# Designing a minibinder for an ArpU family regulator

The target is an ArpU family transcriptional regulator from Listeriaceae, or possibly one domain of it.

Target sequence: MNKCKEAERLLFKYNTLLLSLPKRSMPRRTEDNQLKLTKRIAESTMYTEIRQITDAINKLNGDQREVLLAKYVSQKKRTNIEVYMSIGWSESHYYRLKKAALEGFLTAYYAEQTQAKPVMTH

Starting binder, 70 residues: MTRREIREAALRALREAREEVRRAGNIPPNSRRWHIRKAIMRRVRSRGYGPDAQKIIVVGNDALAALPPQ

The binder's second and third helices meet a site that combines the target's acidic Glu31, Asp63 and Glu66 with the helix end and loop running from Met85 to Ser90. Every structure and binding effect here is computed, and none is measured. Each round makes one binder mutation in the baseline, the best design so far.

## Asparagine 61 to aspartate

Asn61, on the binder's third helix, hydrogen-bonds to the backbone of target Gly88 and rests against Trp89. For predicted binding, is aspartate an upgrade or a downgrade?

A large downgrade, with no reliable bound structure. Aspartate cannot donate a hydrogen bond as the amide can, and probably brings an unwelcome charge to the loop.

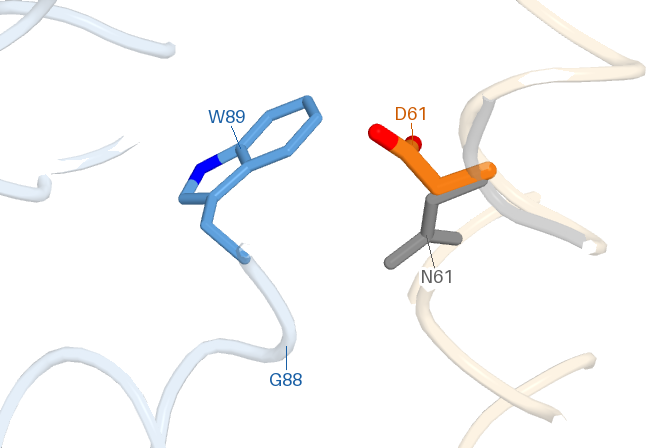
Asparagine 61 (gray) to aspartate (orange), overlaid near target Gly88 and Trp89 (blue). Dashes in these pictures mark polar contacts in a single prediction; the text goes by what most predictions agree on, which may be fewer bonds.

## Arginine 45 to methionine

Arg45, on the second helix, hydrogen-bonds to the backbone of target Met85 and Ser86. Would you keep methionine or drop it?

Drop it; predicted binding suffers. Methionine makes no lasting contact, and neighboring contacts rearrange. The end of the target's helix likely offers carbonyl oxygens that a nonpolar side chain cannot satisfy.

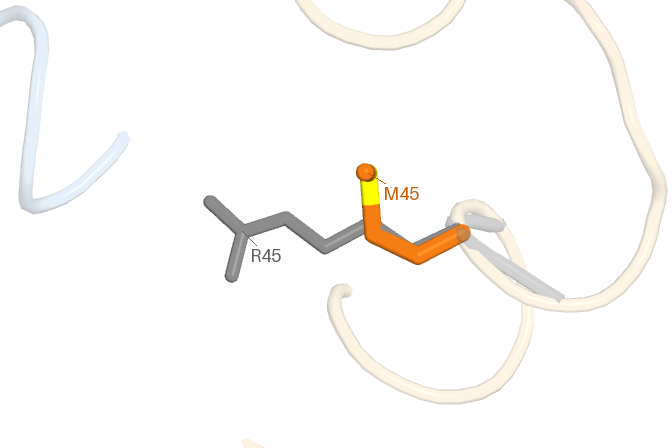
Arginine 45 to methionine, overlaid, with no target residue near enough to show.

## Glutamine 54 to methionine

Gln54, on the third helix, touches target Met85 and hydrogen-bonds to the Trp89 backbone. Would methionine hurt the binder's grip?

Yes, it is predicted to weaken binding. Packing with Met85 survives, but the hydrogen bond goes, as does binder Arg45's bond to Ser86. A polar group seems useful here.

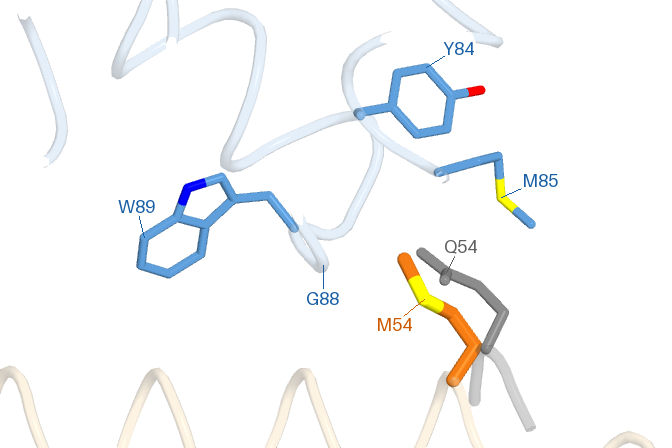
Glutamine 54 to methionine, with target Tyr84, Met85, Gly88 and Trp89.

## Isoleucine 57 to leucine

Ile57, on the third helix, lies against target Gly88. Is leucine an upgrade or a downgrade?

A predicted downgrade. Leucine still reaches Gly88, but binder Met41 no longer does, and Arg37 loses its bond to the target's Ile87 backbone. The different branching may unsettle the fit.

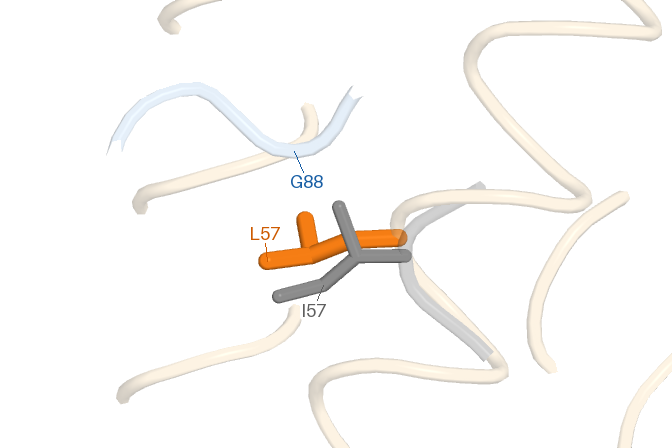
Isoleucine 57 to leucine, beside target Gly88.

## Methionine 41 to isoleucine

Met41, on the second helix, covers target Ile87 and Gly88. Would you keep isoleucine or drop it?

Drop it; computed binding suffers badly, and no convincing complex emerges. Both residues are hydrophobic, so methionine's reach and flexibility are probably what matter.

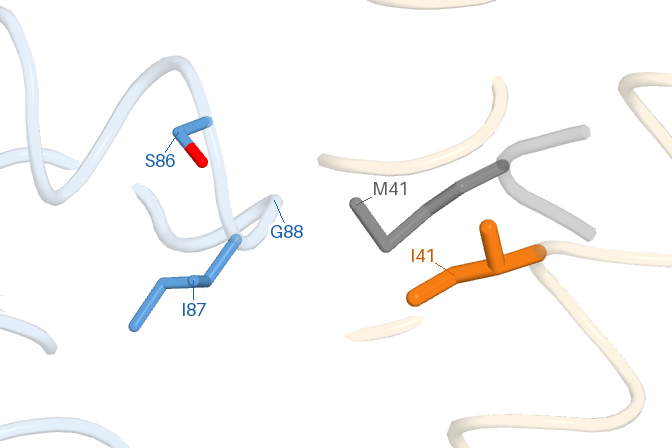
Methionine 41 to isoleucine, with target Ser86, Ile87 and Gly88.

## Lysine 38 to asparagine

Lys38, on the second helix, forms a salt bridge with target Glu66. Would asparagine hurt the grip?

Yes, predicted binding weakens sharply, leaving the binder's placement uncertain. Short, neutral asparagine presumably lacks both the reach and the charge to pair with Glu66.

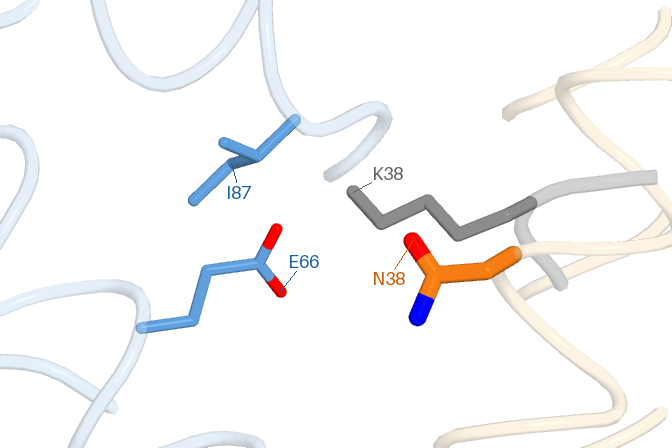
Lysine 38 to asparagine, near target Glu66 and Ile87.

## Asparagine 61 to leucine

Binder Asn61 engages the target's Gly88 backbone and Trp89. Is leucine, similar in shape but nonpolar, an upgrade or a downgrade?

A large predicted downgrade, with no dependable binding mode. Charge cannot explain this result. Leucine and aspartate both lack a side-chain hydrogen-bond donor, which suggests that the bond to Gly88 is important.

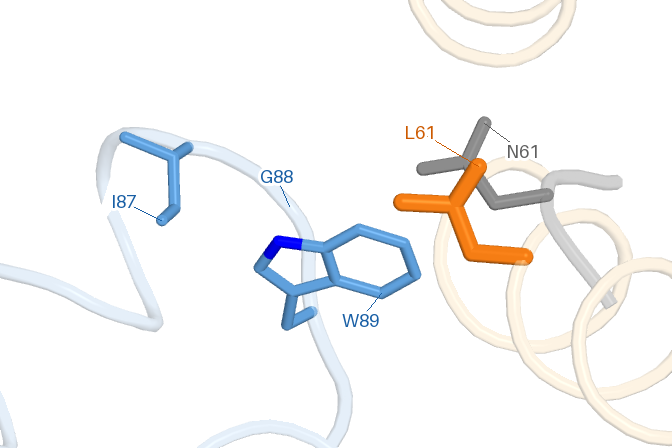
Asparagine 61 to leucine, with target Ile87, Gly88 and Trp89.

## Serine 31 to threonine

Ser31, in the binder loop before the second helix, only grazes target Asp32. Would you keep threonine or drop it?

Keep it; predicted binding improves, and this becomes the baseline. Threonine settles against Asp32, as does binder Pro28, while binder Trp34 reaches target Gly62. The added methyl group may help seat the loop.

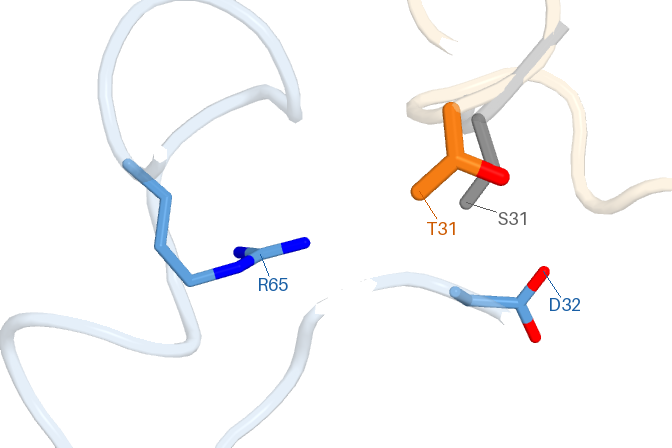
Serine 31 to threonine, overlaid near target Asp32 and Arg65.

## Arginine 37 to glutamate

Arg37, on the second helix, forms salt bridges with target Asp63 and Glu66, bonds to the Ile87 backbone and touches Trp89. Would glutamate hurt the grip?

Yes, severely, in a prediction that finds no trustworthy complex. Reversing the charge likely turns attraction into repulsion and removes a link between the acidic patch and the loop.

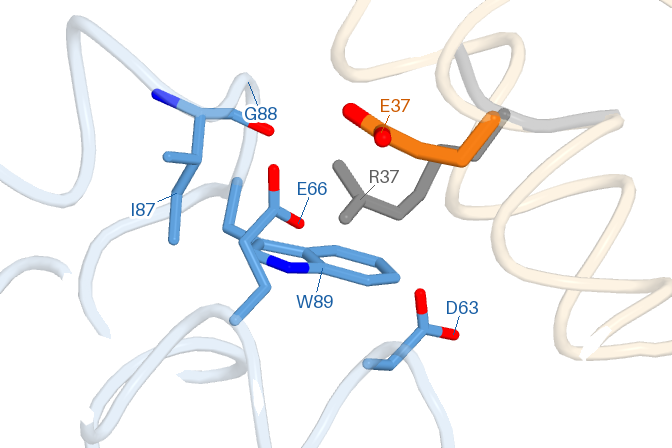
Arginine 37 to glutamate, overlaid near target Asp63, Glu66, Ile87, Gly88 and Trp89.

## Valine 58 to serine

Val58, on the third helix, nestles against target Trp89 and Ser90. Is serine an upgrade or a downgrade?

A large predicted downgrade, without a well-defined bound structure. Small, polar serine probably cannot replace valine's hydrophobic surface beside the tryptophan.

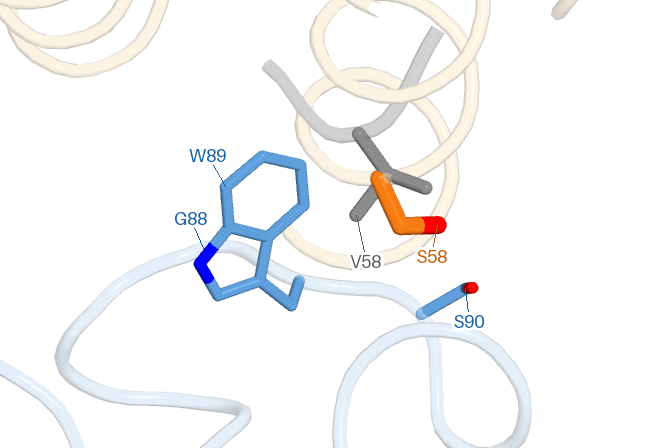
Valine 58 to serine, with target Gly88, Trp89 and Ser90.

## Tryptophan 34 to serine

In the current baseline, Trp34 on the second helix spans target Asp32, Asn33, Gly62 and Glu66, and hydrogen-bonds to Glu66. Would you keep serine or drop it?

Drop it; modelled binding suffers greatly, and the binder finds no secure position. Serine is likely far too small to replace the broad indole ring.

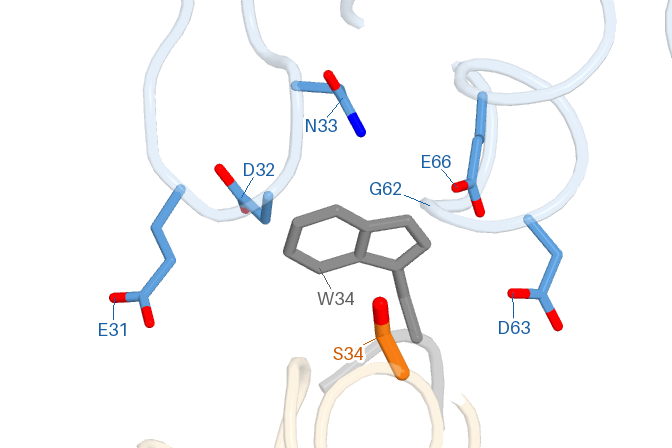
Tryptophan 34 to serine, with target Glu31, Asp32, Asn33, Gly62, Asp63 and Glu66.

## Valine 58 to alanine

Binder Val58 contacts target Trp89 and Ser90. Would alanine, smaller but still nonpolar, hurt the grip?

Yes, predicted binding falls steeply. Alanine touches Ser90 but misses Trp89, and the contacts of binder Pro28 and Trp34 are disturbed. Together with the serine result, this suggests that the position needs valine's bulk.

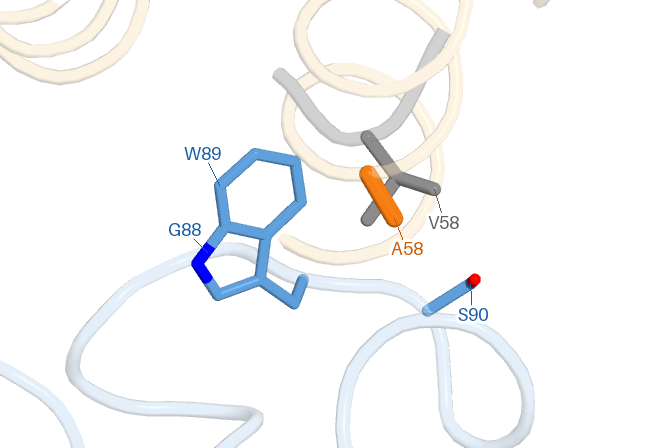
Valine 58 to alanine, with target Gly88, Trp89 and Ser90.

## Arginine 33 to asparagine

Arg33, on the second helix, has no stable contact with the target. Is asparagine an upgrade or a downgrade?

A predicted upgrade, which joins Thr31 in the baseline. Asparagine merely brushes target Asp63. Elsewhere, binder Asn30 meets target Asn61, binder Arg37 adds packing with Asp63, and binder Asp62 hydrogen-bonds to target His93. The benefit seems indirect, since asparagine's own contact does not explain it.

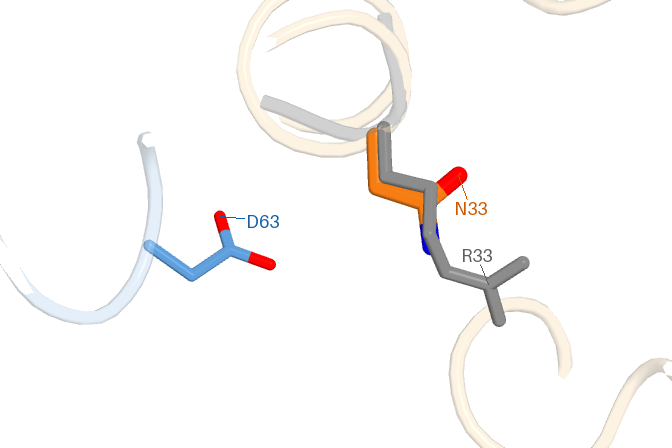
Arginine 33 to asparagine, near target Asp63.

## Glutamine 54 to tyrosine

In this baseline, binder Gln54 simply rests on target Met85. Would you keep tyrosine or drop it?

Either way; predicted binding hardly shifts, so glutamine stays. Tyrosine touches Met85 and bonds to the Trp89 backbone, which methionine could not do, but binder Asp62 loses its bond to His93. Gain and loss may cancel.

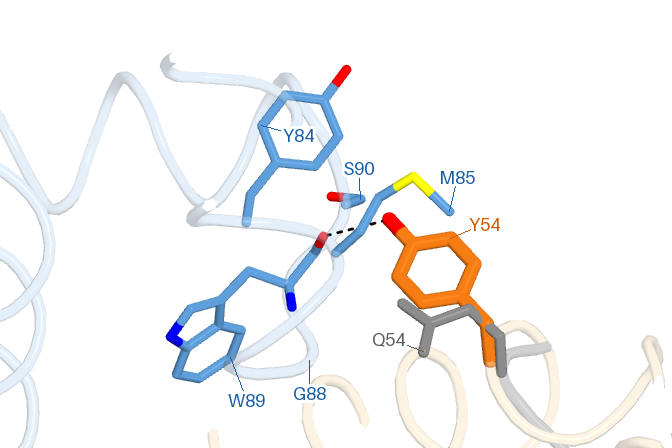
Glutamine 54 to tyrosine, with target Tyr84, Met85, Gly88, Trp89 and Ser90.

## Aspartate 62 to glutamate

Asp62, on the third helix, hydrogen-bonds to target His93. Would glutamate hurt the grip?

No, it is predicted to improve it, and enters the baseline. Glutamate lies against Trp89 and His93 and hydrogen-bonds to Ser90's backbone and side chain, while binder Ala65 also meets Trp89. The extra methylene probably supplies the necessary reach.

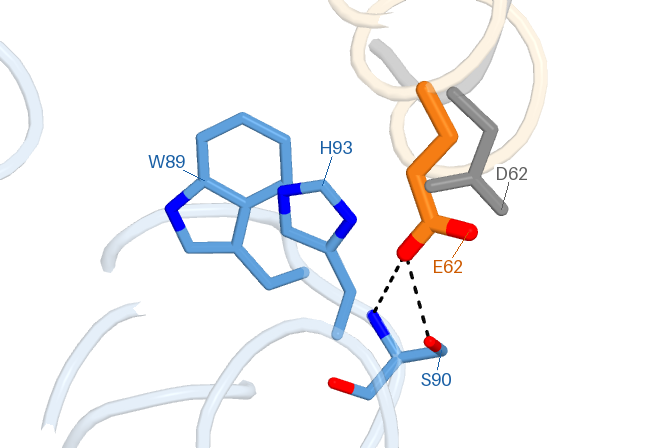
Aspartate 62 to glutamate, with target Trp89, Ser90 and His93.

## Lysine 38 to arginine

Binder Lys38 still pairs with target Glu66. Is arginine an upgrade or a downgrade?

Neither; the prediction is a sideways move, and lysine stays. Arginine preserves the salt bridge. Compared with asparagine, this suggests that either long, positive side chain serves.

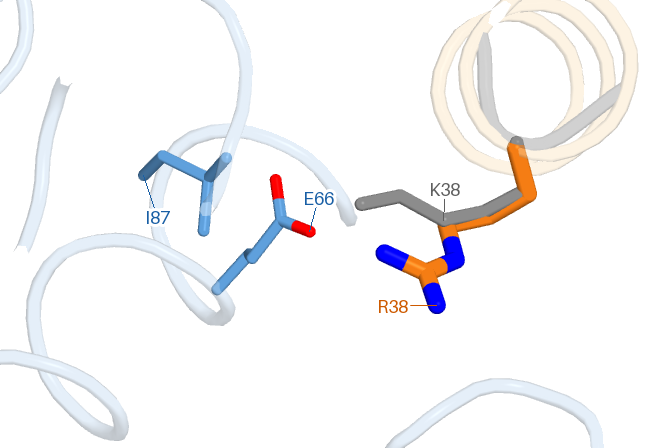
Lysine 38 to arginine, near target Glu66 and Ile87.

## The resulting design

The best design carries serine 31 to threonine, arginine 33 to asparagine and aspartate 62 to glutamate. It is predicted to bind far better than the starting binder, with a confidently modelled interface.

Its sequence: MTRREIREAALRALREAREEVRRAGNIPPNTRNWHIRKAIMRRVRSRGYGPDAQKIIVVGNEALAALPPQ

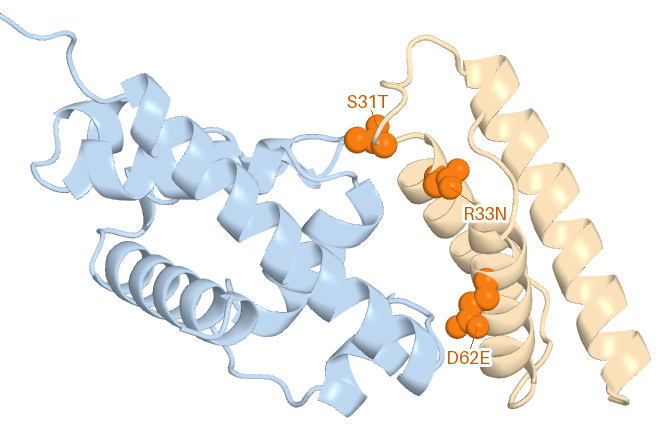
The whole complex, with the target pale blue, the binder pale orange and the mutated side chains as orange spheres.

## What this target wants

At the target's acidic patch, the predictions favor arginine at binder position 37, lysine or arginine at 38, and tryptophan at 34. Threonine at 31 and asparagine at 33 also help, perhaps by positioning their neighbors, since neither makes a firm contact in the finished model.

Along the target's Met85 to Ser90 stretch, they favor hydrogen-bond donors for the backbone: binder Arg45, Asn61, and glutamine or tyrosine at 54. Binder Met41, Ile57 and Val58 supply closely fitted hydrophobic surfaces, and Glu62 extends the interface across target Trp89, Ser90 and His93.

The predictions argue against reversing the charge at 37 or removing it at 38, giving up the backbone donors, and shrinking positions 34 or 58. Even hydrophobic swaps at 41 and 57 cost predicted binding, so shape appears to matter as much as chemistry.